# Mutating a minibinder against a glutathione S-transferase family protein

A lone tryptophan stood among the prolines, phenylalanines and charged side chains of the site, a patch of helices and loops on a glutathione S-transferase family protein from Alphaproteobacteria. All structures and outcomes here were computed, and none was measured in an assay.

The target sequence: MLTLYSVPHSLYCAKTRILLRAKGLTWQEHTPADDPDGFASASPFGNLPAITRDDFALSDSEAIAEYIDEAFPAPPLLSADITARARMRERARFHDTRLEPAVRALFPLVTTPNPEAAAQAVAAIAKRLEQLVVLLTQPLPFGLGDCGFAPTFLWIDLLTQDTGQTLVWPAPVVAYRARLQEVPAVAAEMADYSRHAGEWVAEKQALRRA

The starting binder, 75 residues long: MAEELRELREKLPPKEFKQLLKKNFYKFQYKNGLYEYATEEQMRKQDMMRDILFSPEDRISKEQLERVLSFLFPR

Predicted structure:
């Protein structure tokens, strides 16, 4: 039995659901409040996502992704070619360590607007998108390194719109985003996730009390 | 709310009451967006809550309860 601990709007939970969908897996899903002891055991640091499989528990979305790809090897989400596989992992690390952290700076600004901070965060995001163009010159099939980008791109739209900022997307990134939407696992997750993300923004805007 | 939890501490079995507090803790995190973003101060408070709520003892002391209630119902 595979269980995912998640909340609907979490970006890294969406990354993990895309991975699970791409593997053709079924799973049970719990929020932390639904199963406090199971969650605390699976996620000793309190972060999401976390999984359990029988007596095995694991947190960190990329560790989970690597585990799932090996535990359920068909279809593979990493290339058999050592160089392509390394590039897939490089793309995954860029998302988790460079792109998403830049986008994360905008989350608190939905509740507490700060135009100067928003402009600085959007400038940083623009720089990360240009850096992503460099990585996208490597033609790779869809895989483990791609699962976080569609949710993150959605948040860029929602958060730049909320903060009144404009962002010029590099053409190769626009093309990459369009290709991701053609992947059935991505399309399936984003159909539900876009609603959850929008609801989060609306809720935080209501708290603004401006 | 806080007063209701103080009363329930006295009425419920210790394990059941502690489980109720764990659920309230996670619901608070969800409601307040703490899975998306938390300040360093909020992270430290959450670590303190985890130390209380997931300790091996079944019973939450009155002092521990007041710390949990201060977290769940800040002024």
């Amino acid at each position: 039995m595979l269980t995912l601990y998640s909340v609907p709007h979490s970006l890294y939970c969406a990354k993990t659901r895309i991975l699970l969908r791409a593997k053709g897996l079924t799973w049970q899903e719990h929020t932390p409040a639904d199963d406090p002891d199971g969650f605390a055991s699976a996620s000793p640091f309190g972060n999401l996502p976390a999984i359990t499989r029988d007596d095995f528990a694991l947190s960190d979305s990329e560790a989970i992704a690597e585990y799932i790809d090996e535990a359920f090897p068909a279809p593979p989400l990493l290339s058999a070619d050592i160089t392509a596989r390394a590039r897939m992992r490089e793309r995954a690390r860029f998302h988790d360590t460079r792109l998403e952290p830049a986008v994360r700076a905008l989350f608190p600004l939905v509740t507490t607007p700060n135009p100067e901070a928003a402009a600085q965060a959007v400038a940083a995001i623009a720089k990360r998108l240009e850096q992503l163009v460099v990585l996208l010159t490597q033609p790779l099939p869809f895989g483990l390194g791609d699962c976080g980008f569609a949710p993150t791109f959605l948040w860029i739209d929602l958060l730049t719109q909320d903060t009144g900022q404009t962002l010029v997307w590099p053409a190769p990134v626009v093309a990459y985003r369009a290709r991701l939407q053609e992947v059935p696992a991505v399309a399936a997750e984003m159909a539900d996730y876009s609603r959850h993300a929008g609801e989060w923004v609306a809720e935080k805007q209501a708290l603004r009390r401006a | 709310m806080a007063e209701e939890l103080r009363e329930l501490r006295e009425k419920l079995p210790p394990k059941e009451f502690k489980q109720l507090l764990k659920k309230n803790f996670y619901k608070f995190q969800y409601k307040n967006g703490l899975y998306e973003y938390a300040t360093e101060e909020q992270m430290r408070k959450q670590d303190m809550m985890r130390d209380i709520l997931f300790s091996p003892e079944d019973r939450i002391s009155k002092e521990q309860l007041e710390r949990v209630l201060s977290f769940l119902f800040p002024r």

The binder's second helix lay against target P32, A33, P36 and F39. The following loop reached target H9, L48 and the tryptophan, W200, while the third helix met target A40. Each candidate was made from the best design so far, the incumbent, and compared with it.

## N32->A/F54->N

Binder N32, in helix 2, grazed target K204, and F54, in helix 3, rested on target A40. The predicted result was a large regression from the incumbent. The candidate could not be placed reliably on the target. Losing the ring's nonpolar surface may have mattered, but neither mutation was tried alone.

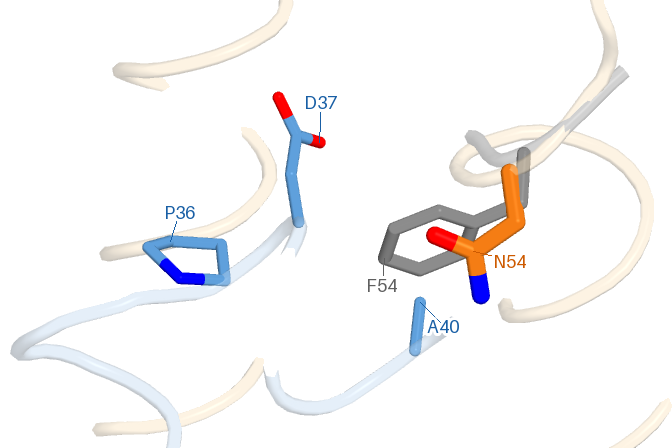
F54->N near target P36, D37 and A40, with the old side chain gray, the new one orange and target residues blue. These views use one predicted model apiece and draw its polar contacts as dashes; only those that persist from model to model count as bonds in the text.

## Y30->L/Y35->F

Binder Y30, in helix 2, lay against target V7 and H9, and the loop residue Y35 against target V7, P32 and L48. The mutations boosted predicted affinity, and both were carried forward. L30 kept only the V7 contact, while F35 retained the tyrosine's partners and added target F39. That cluster was nonpolar and plausibly preferred a ring with no hydroxyl to desolvate, though the leucine may also have contributed.

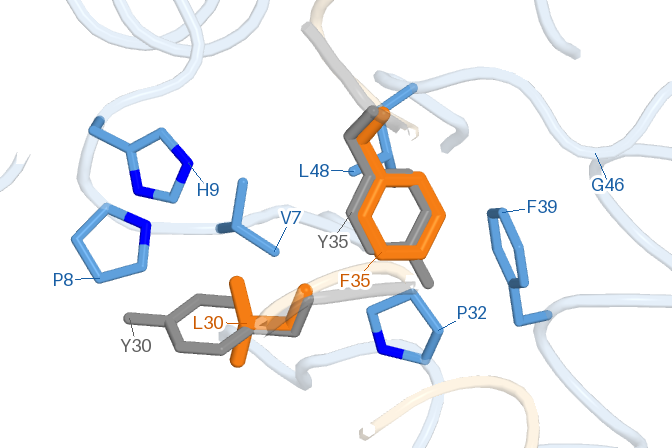
Y30->L/Y35->F among target V7, H9, P32, F39 and L48.

## Q19->V/E36->W

Binder Q19, in helix 2, brushed target P36 and D37. In the binder's loop, E36 packed against and hydrogen-bonded to target H9, and made a backbone hydrogen bond to target R104. This candidate was predicted to underperform the incumbent badly. V19 held no lasting contact, and W36 only skimmed target S10, L48 and R104. The bulky indole probably could not replace the glutamate's polar interactions.

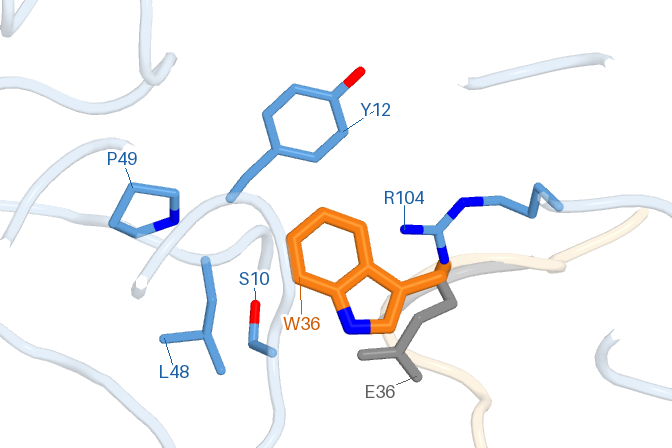
E36->W near target S10, L48 and R104, with the old binder superimposed on the new pose.

## K23->I/E36->F

Binder K23, in helix 2, leaned on target P36, and E36 still bonded to target H9 and R104. The calculation returned a severe regression from the incumbent, with no dependable pose from which to read contacts. A second setback with an aromatic at binder position 36 suggested a need for the glutamate, although the isoleucine could have shared the blame.

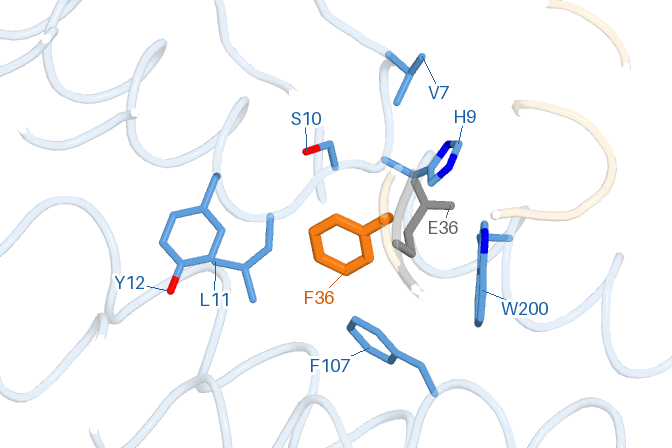
E36->F, overlaid on the earlier design's pose, near target H9, S10 and W200.

## L30->Q/F35->I

Binder L30 touched target V7, and F35 sat among target V7, P32, F39 and L48. These mutations greatly compromised modelled affinity. Q30 still reached V7, but I35 met only target N47 and L48. Binder E36 shifted its packing from target H9 to S10, and binder Y37 gained target F107 and W200. Those additions apparently could not compensate for a shorter, branched side chain that no longer spanned the nonpolar cluster.

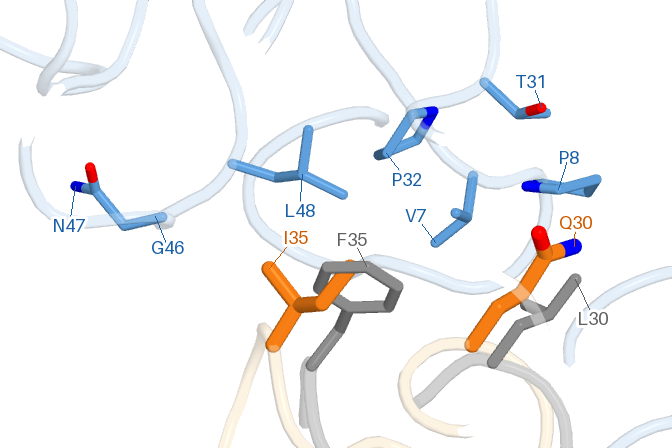
L30->Q/F35->I with target V7, P32, N47 and L48.

## L30->S/R50->M

Binder L30 rested on target V7, while R50, in helix 3, made glancing contact with target F45 and G46. In the model, the candidate underperformed the incumbent. S30 scarcely reached target V7 and H9, and M50 only brushed target A40, although binder K23 gained a hydrogen bond to the backbone of target A33. Serine may have been too short to cover V7, but the loss of the arginine could also have counted.

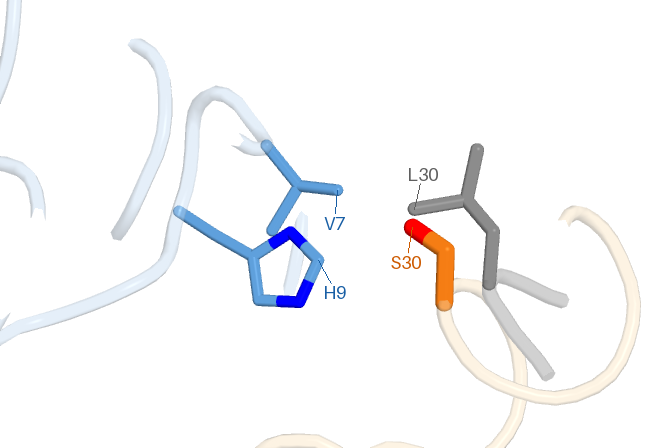
L30->S beside target V7 and H9.

## L30->E/Y37->F

Binder L30 had target V7 as its partner, and the loop residue Y37 lay on target P108. The prediction was an improvement on the incumbent, and both mutations were kept. E30 still packed against V7, presumably through its methylenes, while F37 settled on target R104 and F107. Binder E36 traded its packing on target H9 for S10, and binder R50 picked up target G46.

A phenyl ring could suit both an aromatic neighbour and the flat face of an arginine, which offered one explanation. The contacts did not reveal what, if anything, the new negative charge added.

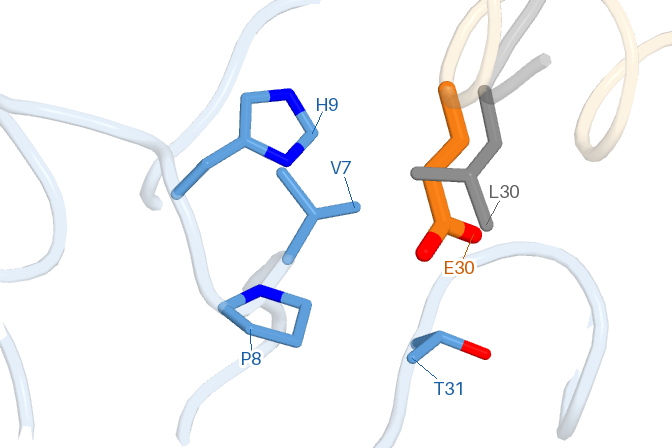
L30->E beside target V7, P8, H9 and T31.

## K22->R/F37->Q

Binder K22, in helix 2, lay across target P36 and formed a salt bridge with target D37, while F37 engaged target R104 and F107. The pair sharply reduced expected affinity. R22 preserved the salt bridge but lost the proline, and Q37 kept R104 but exchanged F107 for target P108. Binder R50 also left target G46. Both mutated positions had given up a nonpolar contact, and either could have been responsible.

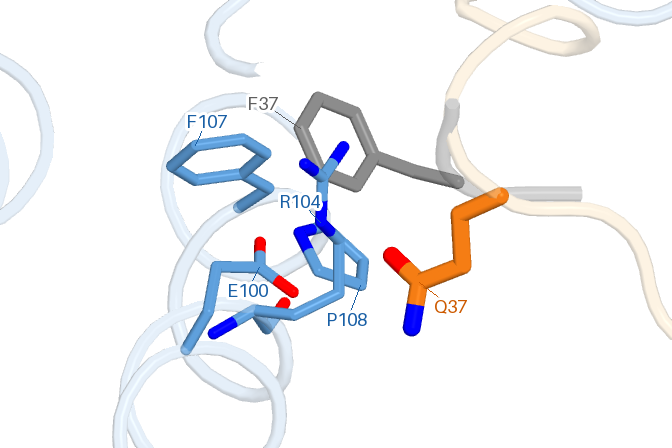
F37->Q among target R104, F107 and P108.

## G33->D/D51->A

Binder G33, in the loop, just grazed target W200, and D51, in helix 3, had no persistent partner on the target. The candidate outperformed the incumbent in the prediction and replaced it. D33 packed against W200, hydrogen-bonded to it and formed a salt bridge with target K204. Binder E36 and R50 lost their packing on target S10 and G46, respectively.

A carboxylate was a natural partner for an indole NH and a lysine, making D33 the likely contributor. A51 made no stable target contact, though an indirect effect, such as steadying its helix, remained possible.

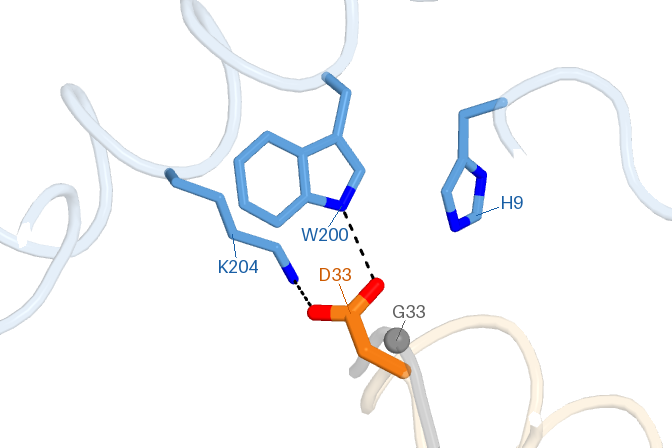
G33->D with target H9, W200 and K204.

## D33->G/F35->Y

These mutations restored two starting residues where binder D33 held target W200 and K204 and F35 occupied the nonpolar cluster. The computed outcome was a steep regression from the incumbent. G33 lost the aspartate's interactions, whereas Y35 kept the phenylalanine's partners. Binder F37 gained target W200, and binder R50 bonded to the backbone of target F45. The missing carboxylate was the most visible explanation, but placing a hydroxyl in nonpolar surroundings may have added to the cost.

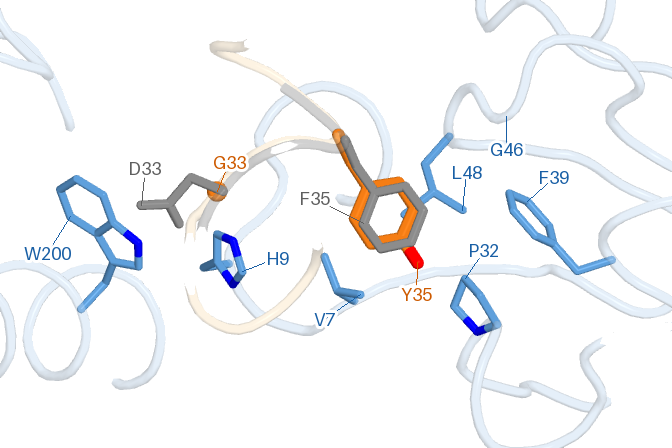
D33->G/F35->Y with target V7, P32, F39, L48 and W200.

## Y26->E/F35->A

Binder Y26, in helix 2, covered target P32, A33, P36 and F39, sharing P32 and F39 with binder F35. The mutations severely compromised predicted affinity, and no trustworthy binding pose emerged. Exchanging two rings for a carboxylate and a methyl group probably dismantled the hydrophobic centre of the interface.

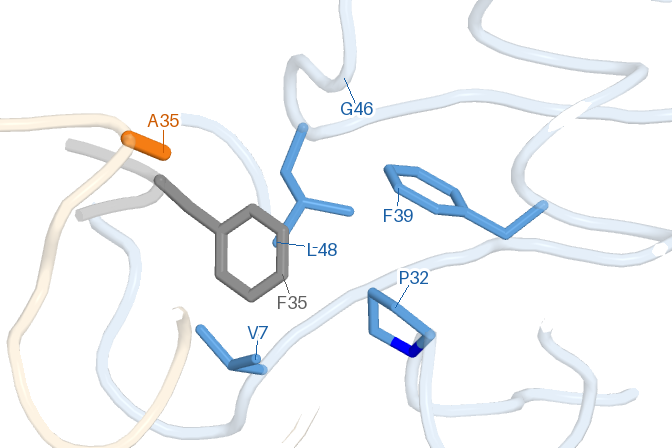
F35->A, overlaid on the earlier design's pose, among target V7, P32, F39 and L48.

## Y26->V/E30->I

Binder Y26 again spanned target P32, A33, P36 and F39, with E30 a helical turn away on target V7. The candidate was computed to fall far below the incumbent. V26 reached only P32 and A33. I30 kept V7, but binder F35 lost it and met target G46, while binder Q19 and K22 added contacts with target D37. Valine probably lacked the necessary reach, and two beta-branched residues may also have suited the helix poorly.

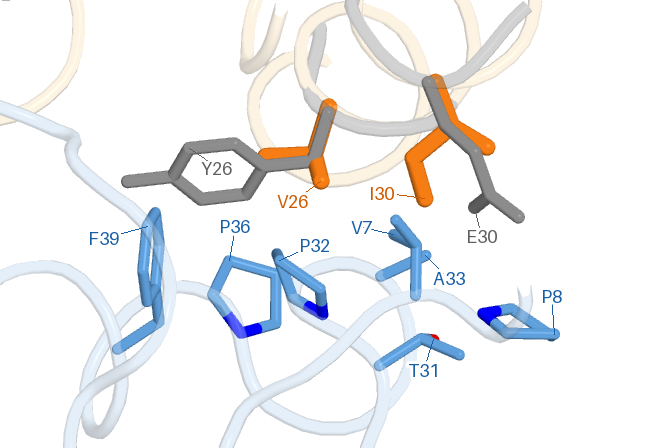
Y26->V/E30->I against target V7, P32, A33, P36 and F39.

## D33->S/F37->Y

Binder D33 linked target W200 and K204, and F37 rested on target R104 and F107. The modelled result was a regression from the incumbent. S33 retained the hydrogen bond to W200 but neither the packing nor the salt bridge. Y37 kept the ring's partners and added W200, while binder E36 gained a hydrogen bond to target H9 and packing on S10. A neutral hydroxyl seemed an incomplete substitute for the carboxylate, though the tyrosine's effect could not be separated.

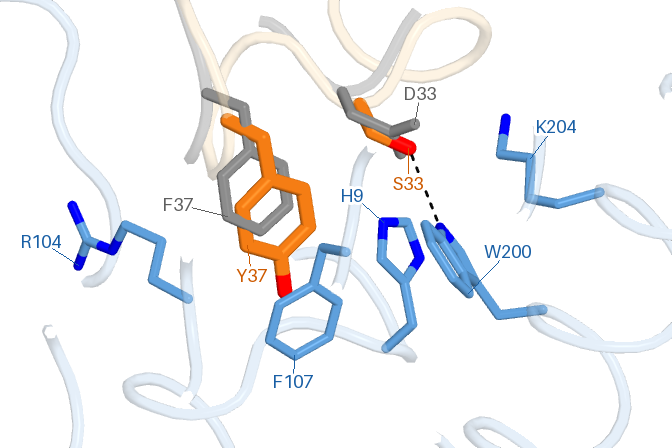
D33->S/F37->Y with target R104, F107, W200 and K204.

## K23->R/Y26->M

Binder K23 touched target P36, which binder Y26 also covered along with target P32, A33 and F39. The mutations left predicted affinity about the same, and the incumbent stayed. R23 and M26 preserved all those contacts, while binder Q19 gained a hydrogen bond to target D37 and binder E36 packed against target S10. Long, flexible methionine apparently covered the patch much as tyrosine had, suggesting that nonpolar reach mattered more than aromaticity.

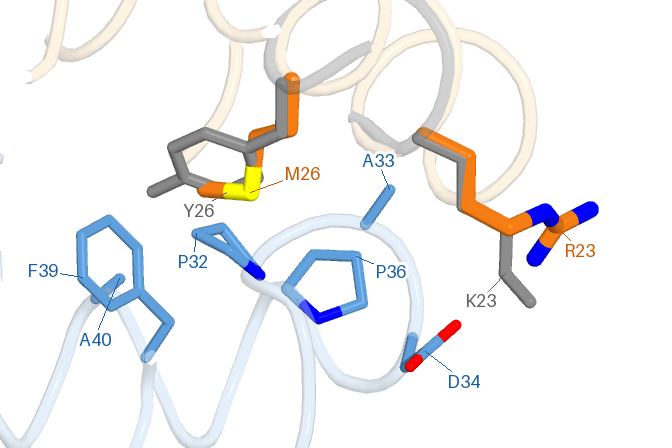
K23->R/Y26->M against target P32, A33, P36 and F39.

## F37->Y/F54->K

Binder F37 sat on target R104 and F107, and F54 by now contacted both target P36 and A40. The candidate was predicted to underperform the incumbent by a wide margin. Y37 kept its predecessor's partners and added target P108, but K54 had no sustained contact. Binder Q19, E36 and R50 gained contacts with target P36, H9 and G46, respectively. Replacing a ring on a nonpolar patch with a charged chain was the likelier cause, consistent with the earlier asparagine candidate, although position 54 was never mutated alone.

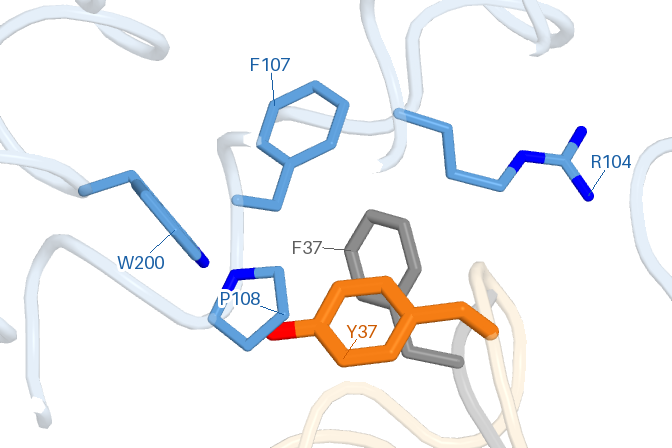
F37->Y near target R104, F107, P108 and W200.

## Y30->E/G33->D/Y35->F/Y37->F/D51->A

The best design carried these five mutations. It was predicted to be far better than the start, and its interface was modelled with confidence.

Its sequence: MAEELRELREKLPPKEFKQLLKKNFYKFQEKNDLFEFATEEQMRKQDMMRAILFSPEDRISKEQLERVLSFLFPR

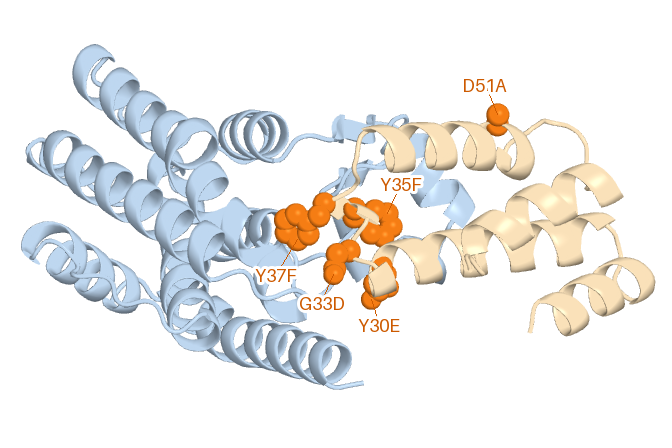
The final complex, with the target pale blue, the binder pale orange and side chains that differ from the start as orange spheres.

The predictions favored a hydrophobic centre, with a long or aromatic side chain at binder position 26 covering target P32, A33, P36 and F39, and phenylalanine at 35 among target V7, P32, F39 and L48. Around it they favored phenylalanines at binder 37, against target R104 and F107, and at 54, against target P36 and A40. Binder position 30 accepted leucine or glutamate, both long enough to reach target V7.

The favored polar contacts joined binder K22 to target D37, binder D33 to target W200 and K204, and binder E36 to target S10 and, by a backbone hydrogen bond, R104. The changes to avoid, all inferred from paired mutations, were shorter side chains at binder 26 or 35, serine at 30, loss of the carboxylate at 33, aromatics at 36, and more polar replacements for the phenylalanines at 35, 37 and 54.